Antibody substitutions at a helical surface of a DUF4911 protein

The antibody Fv studied here covers parts of two helices, with adjoining strand and loop residues, on a DUF4911 domain-containing protein from Geobacteraceae. This surface mixes arginines and glutamates with aromatic and aliphatic side chains. All structures and binding outcomes described here are computed, not measured.

Target sequence: MYLTVTRYFRVSRREMVYLKFITEAYEGLLTVSTVDKTGGVVRISYPACSRQDADDLLRALAGEISLVETEPPPARANPIASSDSTMSPS

Starting design: VH: EVQLVESGGGLVQPGRSLRLSCTASGFTFSSYRMSWVRQAPGKGLEWVAEITARMLGYYTEYAESVKGRFTISRDDSKSIVYLQMNSLRTEDTALYYCTRIDKVAIPSLGGSAYYMDVWGKGTTVTVSS VL: DIQMTQSPSSVSASVGDRVTITCRASQSIEIFLNWYQQKPGKAPKLLIYAASSLQSGVPSRFSGSGSGTDFTLTISSLQPEDFASYFCQQGSGVSWTFGGGTKVEME

Backbone model:
């Protein structure tokens, strides 16, 4: 059984652009979705088996941009059927 | 001493190209994002382009007025940032400043404040017939 | 893009005067607003970042205030070296935007 880790971060409007740009270079490791564009909240998802690599990347990025982990917004964090490993709407 | 020195300005005809260089010294260049800002004679400041540091993958962004014509790049081994300016127009006539961008985290707001803390003296570009 | 409206475009003042310059953003930029000074023939110099934080080496007669959309730079007692142009700049969006500038000149 493979579980998806889902975490939420507050980032500025400008830094959201940087975050999305650099994480696409690591395609397949992290999925970044915007869940509150005005409030600057993104959802970052990855398989639990990739946790160490994902945590290492996020730790390195936190030295360059402000990533403040936050509570999920009112939406559900982990859907039961995850066929929608979808990217956020652009 | 932190310094930025621009070069490569000159007089060119419309439609031609020019490459500006900015040589940095006195700081760890690869850790800083850099930008170009221009000022037309007697006018205000206009941001032109930005390039991020190595850790952020050298993301680039451009003002709408230069997008598609100008390219910002950097060579961290030489501590130089470049501005390739193609299809120049008379409206591109300006003093071009190289800037270093620094930041401070503001965790309570979920972001960083970014600011141009070091400026060069600029290099003049004149586009005329 | 976030538009920055700076006013006044110029002000005539005397040494010792209190000078106030305002900047308005077309949408909230929280505190991500910077102020720069430019003396004739010189490159701009950072005065204030994050709306109210004074850059090292900048005299305490300069102060910044505001958040959201409305921001103010104040020079509490104008000195001869303060006759210059002043520019606000938003650093919130993906592009940078400067205000149109305010020229502070001797009355």
């Amino acid at each position: 059984m493979y579980l998806t880790v889902t975490r939420y971060f507050r980032v500025s409007r400008r830094e959201m652009v940087y975050l999305k740009f650099i994480t696409e270079a690591y395609e397949g490791l992290l999925t970044v979705s915007t869940v509150d564009k005005t409030g600057g909240v993104v959802r970052i998802s990855y398989p639990a088996c990739s946790r160490q690599d994902a945590d290492d990347l996020l730790r390195a990025l936190a030295g360059e941009i402000s990533l403040v982990e936050t509570e999920p917004p009112p939406a559900r964090a982990n859907p039961i059927a995850s066929s929608d490993s979808t990217m956020s709407p652009s | 001493e932190v310094q930025l020195v621009e070069s490569g300005g000159g007089l060119v005809q419309p439609g031609r190209s020019l490459r500006l260089s900015c040589t940095a010294s006195g700081f760890t260049f690869s850790s800083y994002r850099m930008s170009w800002v221009r000022q037309a004679p007697g006018k205000g400041l206009e941001w032109v382009a930005e390039i991020t540091a190595r850790m952020l993958g050298y993301y680039t962004e451009y003002a709408e007025s230069v997008k598609g014509r100008f390219t910002i790049s950097r060579d961290d081994s030489k501590s130089i940032v470049y501005l390739q300016m193609n299809s120049l127009r008379t409206e591109d006539t300006a003093l071009y400043y190289c800037t270093r961008i620094d930041k401070v985290a503001i965790p309570s707001l979920g972001g960083s404040a970014y600011y141009m803390d070091v400026w060069g003296k600029g290099t003049t570009v004149t586009v005329s017939s | 893009d976030i538009q920055m409206t700076q006013s006044p475009s110029s002000v005539s003042a005397s040494v010792g005067d209190r000078v106030t310059i305002t900047c308005r953003a077309s949408q909230s930029i929280e505190i991500f607003l910077n102020w720069y000074q430019q003396k004739p023939g010189k490159a701009p110099k950072l005065l204030i970042y994050a709306a109210s934080s004074l850059q090292s080496g900048v005299p305490s007669r300069f102060s910044g205030s505001g958040s959201g959309t409305d921001f103010t730079l104040t020079i509490s007692s104008l000195q001869p070296e303060d006759f210059a142009s002043y520019f606000c700049q938003q650093g919130s969006g993906v592009s940078w935007t400067f205000g149109g500038g305010t020229k502070v000149e001797m009355e």

Numbering runs sequentially along each chain and follows no antibody scheme. Binder residues are marked heavy or light. Each round is compared with the working design, the best variant up to that point.

What happens in round 1, when heavy Y114W enlarges an aromatic residue in CDR-H3?

Prediction: Computed binding goes down. Heavy Tyr114 lies against target Arg14 and Glu15 and hydrogen-bonds to the glutamate. With tryptophan, the complex cannot be modelled reliably, so a poor fit of the larger ring is only an inference. Tyrosine stays.

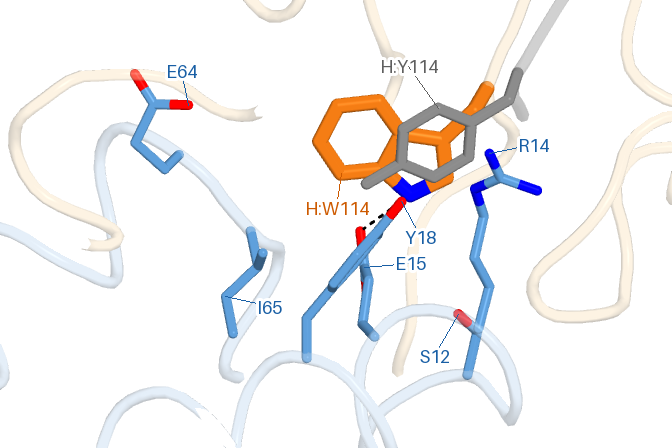
Heavy Y114W near target Arg14, Glu15 and Tyr18, with the old side chain gray, the new one orange and target residues blue. Only one of the repeated predictions is pictured each time, with dashes for its possible hydrogen bonds; the text follows the consensus of the predictions, so the two can differ.

How does light S92I, in CDR-L3, fare in round 2?

Prediction: Computed binding is about the same, and serine stays. Isoleucine replaces a hydrogen bond to target Arg13 with packing and keeps the backbone bond to target Arg14. Light Gln27 gains a hydrogen bond to Arg13, which may compensate.

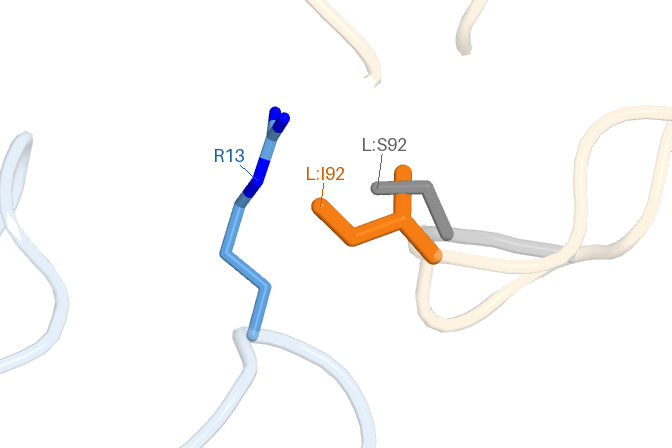
Light S92I beside target Arg13.

Round 3 removes a charge from CDR-H2 with heavy E50F. What follows?

Prediction: The substitution is predicted to weaken binding. Heavy Glu50 forms a salt bridge with target Arg14 and a hydrogen bond with target Tyr18. A phenylalanine side chain can make neither, which is the likely cause, although the variant's placement is uncertain. Glutamate is retained.

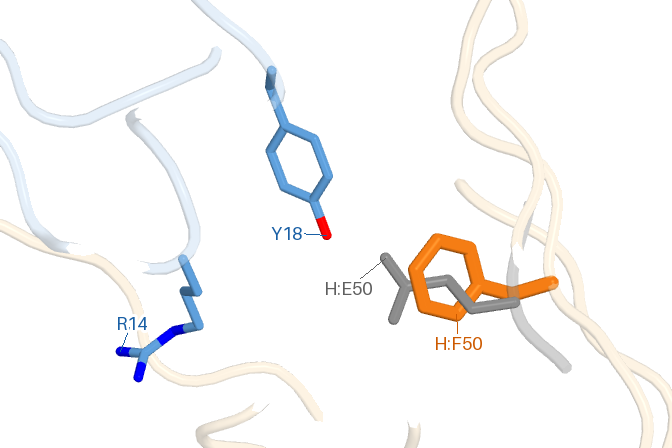
Heavy E50F with target Arg14 and Tyr18.

What does round 4 give, with light G91W and light G93W together in CDR-L3?

Prediction: Computed binding falls, and the pair is dropped. Both glycines make backbone hydrogen bonds to target Arg14, whereas the variant has no dependable binding geometry. Two large rings may crowd the loop, but neither can be blamed individually.

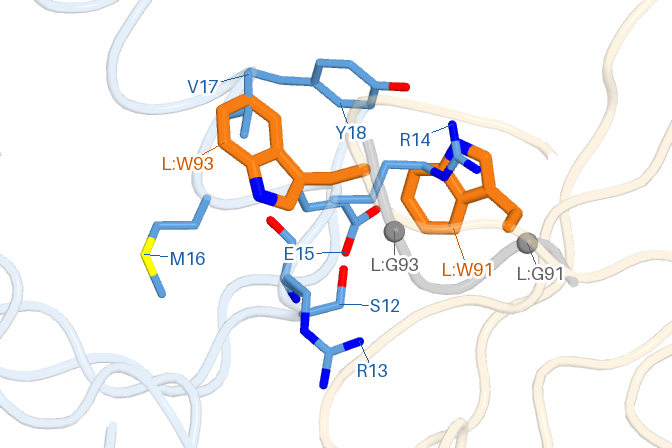
Light G91W and G93W laid onto the earlier design's pose, near target Arg13, Arg14 and Val17.

In round 5, how does CDR-H3 respond to the smaller ring of heavy Y114H?

Prediction: Computed binding hardly moves. Histidine still rests against target Arg14 and Glu15 but lacks the hydrogen bond to Glu15, suggesting that this bond is dispensable. The working design keeps tyrosine.

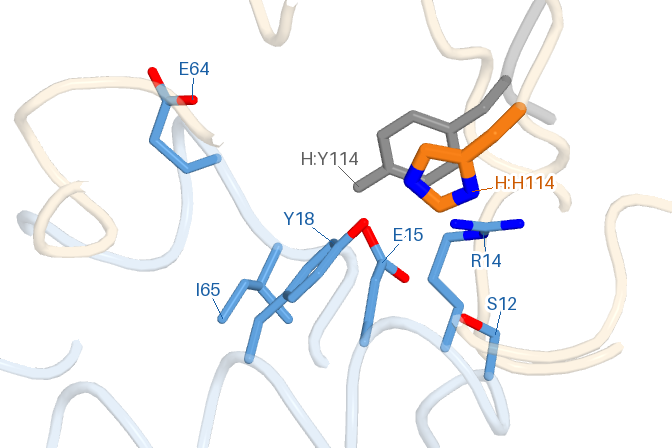
Heavy Y114H near target Arg14, Glu15 and Tyr18.

Round 6 makes heavy S112Y, also in CDR-H3. What is the effect?

Prediction: Binding is predicted to weaken, so serine remains. Heavy Ser112 hydrogen-bonds to target Glu15 through both backbone and side chain. Tyrosine may be too bulky for that close arrangement, though there is no trustworthy pose to confirm it.

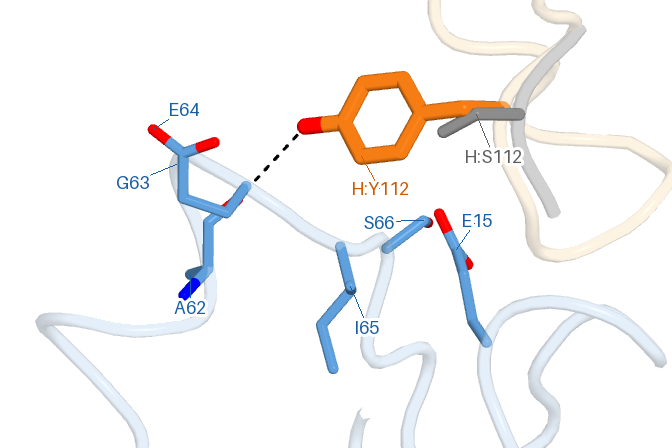
Heavy S112Y near target Glu15, Glu64 and Ile65.

What comes of round 7, which combines heavy A53T in CDR-H2 with heavy L109W in CDR-H3?

Prediction: The pair is predicted to strengthen binding, and both enter the working design. Heavy Ala53 has no consistent target contact, while threonine brings a hydroxyl and hydrogen-bonds to target Glu64. Either residue at heavy position 109 only grazes target Arg10. Packing against target Tyr18 also passes from heavy Arg33 to heavy Tyr114. This round alone cannot divide the credit.

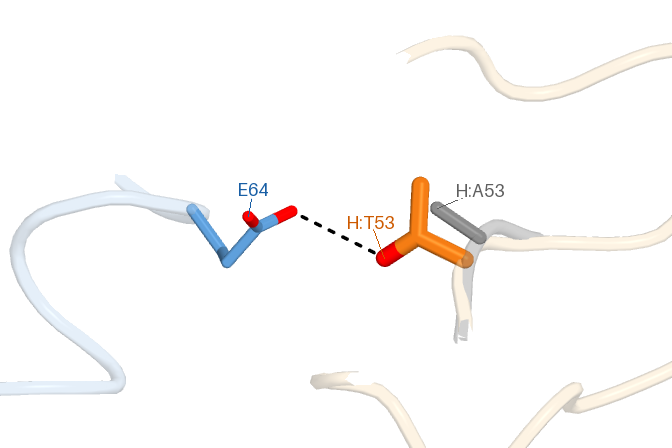
Heavy A53T beside target Glu64.

What if round 8 restores the CDR-H3 leucine with heavy W109L?

Prediction: Computed binding goes down, so tryptophan appears to contribute in this setting and is kept. Both side chains merely brush target Arg10, leaving the difference unexplained by contacts.

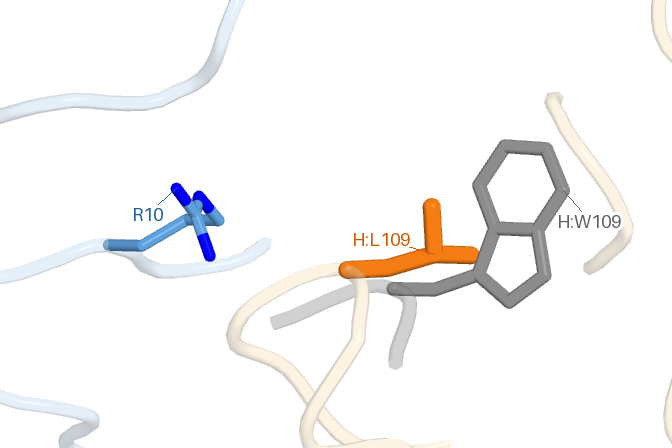
Heavy W109L near target Arg10.

How does light F32N, in CDR-L1, perform in round 9?

Prediction: It is predicted to weaken binding and is set aside. Light Phe32 sits against target Ser12, whereas asparagine makes no lasting contact. Backbone hydrogen bonds disappear between heavy Gly110 and target Ser12, and from light Gly91 and light Ser92 to target Arg14, although light Val94 gains one to Arg14. The ring may therefore help position both CDR3 loops.

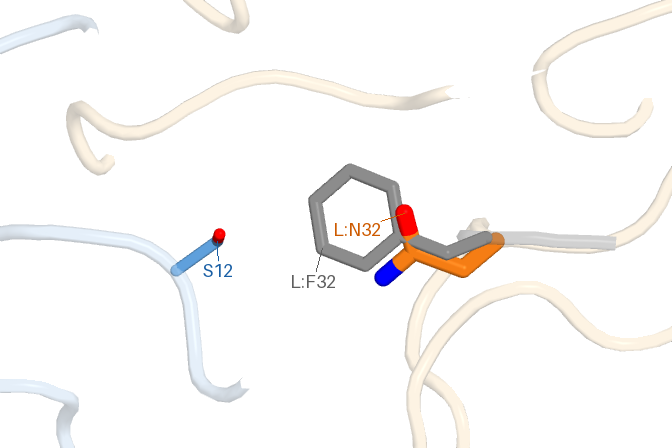
Light F32N beside target Ser12.

Round 10 pairs heavy W109L with light S92Y. What results from changing both CDR3 loops?

Prediction: Computed binding drops, and neither substitution is kept. Light Tyr92 leans on target Arg13 but loses serine's backbone bond to target Arg14. Another backbone bond to Arg14 shifts from light Gly91 to light Val94, and heavy Tyr114 loses contact with target Tyr18. Since heavy W109L alone lowers computed binding, the tyrosine's share is unclear.

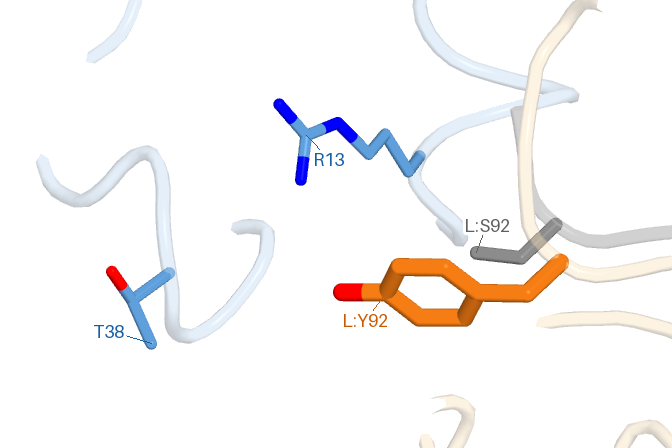
Light S92Y with target Arg13 and Thr38.

What does light G91Y, adding a ring to CDR-L3, do in round 11?

Prediction: Computed binding is essentially unchanged, and glycine stays. The backbone hydrogen bond to target Arg14 survives, so it does not require glycine. Light Val94 gains packing against Arg14 while heavy Tyr114 loses it against target Tyr18, perhaps an even trade.

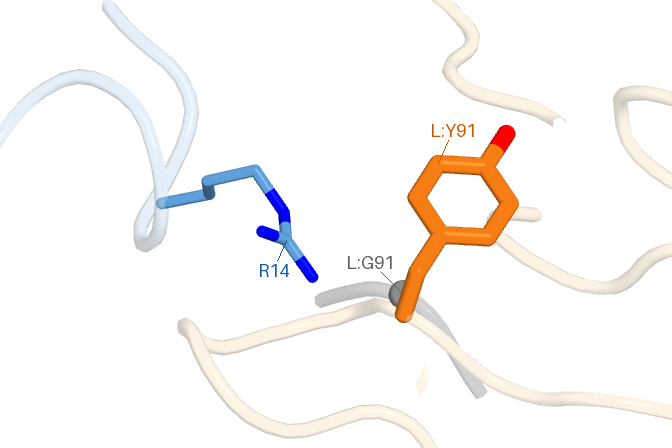
Light G91Y beside target Arg14.

Round 12 applies heavy Y114W to the present working design. How does it compare?

Prediction: Binding is again predicted to weaken, and tyrosine remains. Tryptophan preserves the packing with target Arg14 and Glu15 and the hydrogen bond to Glu15, but loses target Tyr18. Heavy Arg33 and heavy Thr53 gain contacts, yet heavy Leu56, Lys103 and Gly110 lose theirs with target Ile65, Glu64 and Ser12, respectively. The larger ring seems to disturb its neighbours.

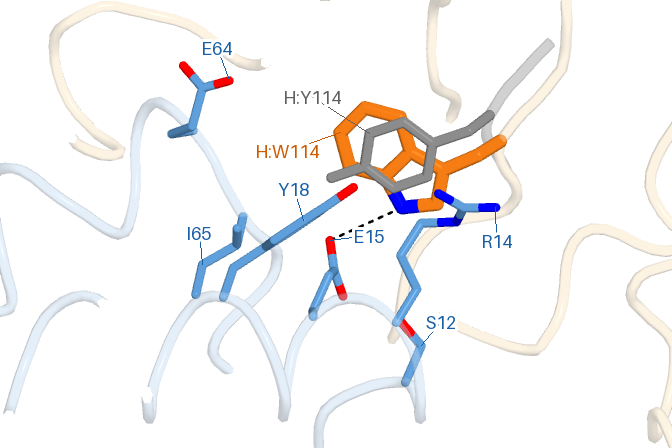
Heavy Y114W among target Ser12, Arg14, Glu15 and Tyr18.

What happens when round 13 puts an acid into CDR-L3 with light G93D?

Prediction: Computed binding goes up, and aspartate is carried forward. It keeps glycine's backbone hydrogen bond to target Arg14 and adds packing against target Arg13, while light Val94 gains contact with target Arg14 and Tyr18. A negative charge plausibly suits these adjacent arginines, although no new salt bridge appears.

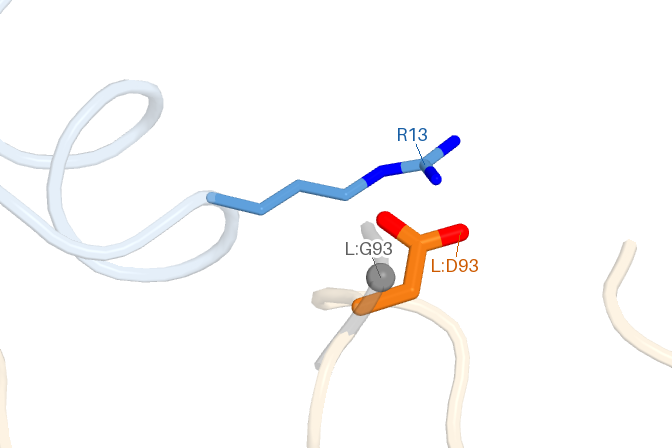
Light G93D beside target Arg13.

With light Asp93 in place, what does heavy W109L do in round 14?

Prediction: This time computed binding holds about level. Both residues again only skim target Arg10, so the contacts do not reveal why tryptophan's advantage depends on the rest of the design. Tryptophan stays.

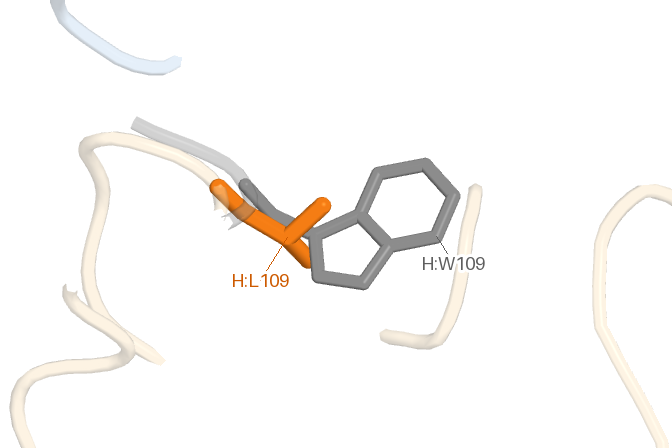
Heavy W109L, with no target residue close enough to be drawn.

Round 15 exchanges a charge for a ring in CDR-H1 with heavy R33F. What is the outcome?

Prediction: The substitution is predicted to strengthen binding and joins the working design. Heavy Arg33 hydrogen-bonds to the backbone of target Glu64, whereas phenylalanine settles against target Tyr18. Heavy Lys103 takes over that hydrogen bond and adds a salt bridge to Glu64. The gain probably reflects better matching of ring with ring and charge with charge.

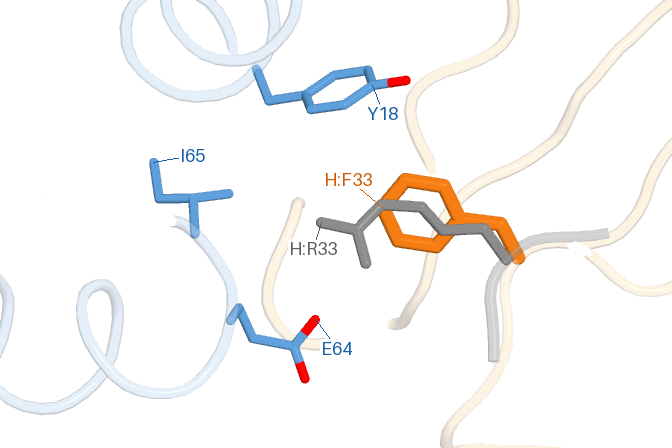
Heavy R33F with target Tyr18, Glu64 and Ile65.

How does heavy S112N, an amide in CDR-H3, fare in round 16?

Prediction: Little changes in computed binding, and serine is retained. Asparagine keeps a side-chain hydrogen bond to target Glu15 and offers packing in place of the backbone bond. Hydrogen bonding to target Arg13 moves from light Gln27 to light Ser28 and Ser92. A compact polar residue seems sufficient here.

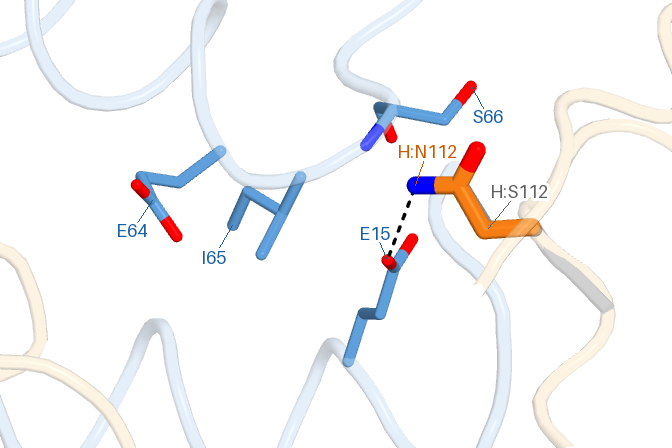
Heavy S112N near target Glu15, Glu64 and Ser66.

What does heavy Y114H do to the current working design in round 17?

Prediction: Computed binding stays much the same, and tyrosine is kept. Histidine holds the packing against target Arg14 and Glu15 but gives up the Glu15 hydrogen bond and contact with target Tyr18. At target Glu64, heavy Thr53 gains packing as heavy Lys103 loses its bond to the backbone, and target Arg13 switches partners as in round 16. The preserved packing may be the ring's main contribution.

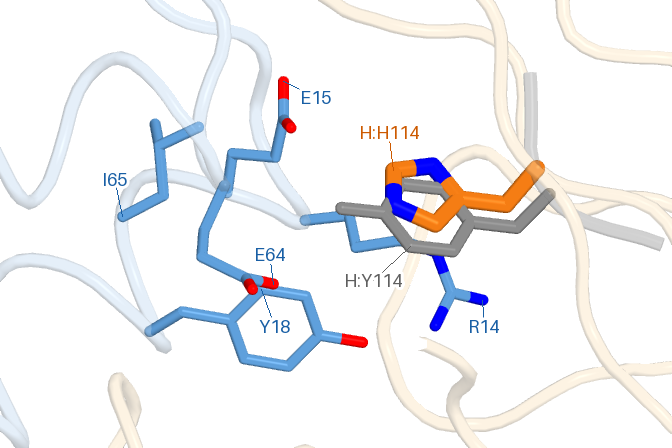
Heavy Y114H with target Arg14, Glu15, Tyr18 and Glu64.

The best design overall carries heavy R33F, A53T and L109W together with light G93D. Its computed binding is far better than the starting design's, and its interface is modelled with confidence.

Final design: VH: EVQLVESGGGLVQPGRSLRLSCTASGFTFSSYFMSWVRQAPGKGLEWVAEITTRMLGYYTEYAESVKGRFTISRDDSKSIVYLQMNSLRTEDTALYYCTRIDKVAIPSWGGSAYYMDVWGKGTTVTVSS VL: DIQMTQSPSSVSASVGDRVTITCRASQSIEIFLNWYQQKPGKAPKLLIYAASSLQSGVPSRFSGSGSGTDFTLTISSLQPEDFASYFCQQGSDVSWTFGGGTKVEME

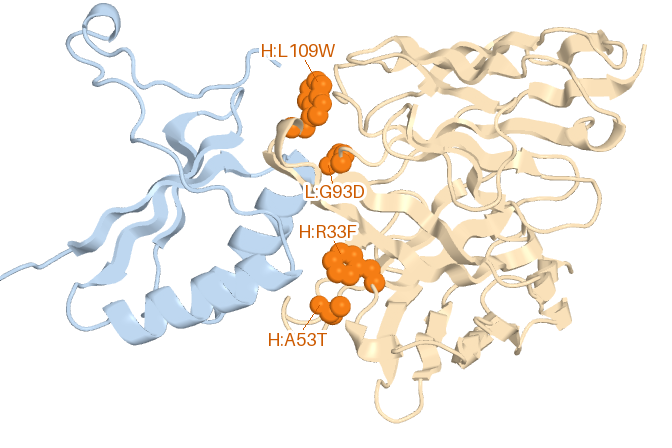
The whole final complex, with the target pale blue, the binder pale orange and side chains that differ from the start as orange spheres.

The predictions favor a binder that surrounds target Arg14 and Tyr18. Glutamate at heavy position 50 engages both, while the backbone of light residues 91 to 93 and the side chains of light Val94 and Trp96 hold the arginine. Phenylalanine at heavy position 33 joins heavy Thr52, Leu56 and Tyr59 around the tyrosine. On the other helix, heavy Met55 and Leu56 supply nonpolar packing, and heavy Thr53 and Lys103 give target Glu64 a hydrogen-bond partner and an opposite charge.

Around this core, the predictions favor aspartate at light position 93, phenylalanine at light 32, a compact polar residue at heavy 112 and a single ring, tyrosine or histidine, at heavy 114. Tryptophan at heavy 109 helps in only some settings. They disfavor phenylalanine at heavy 50, tyrosine at heavy 112, tryptophan at heavy 114, asparagine at light 32 and paired tryptophans at light 91 and 93.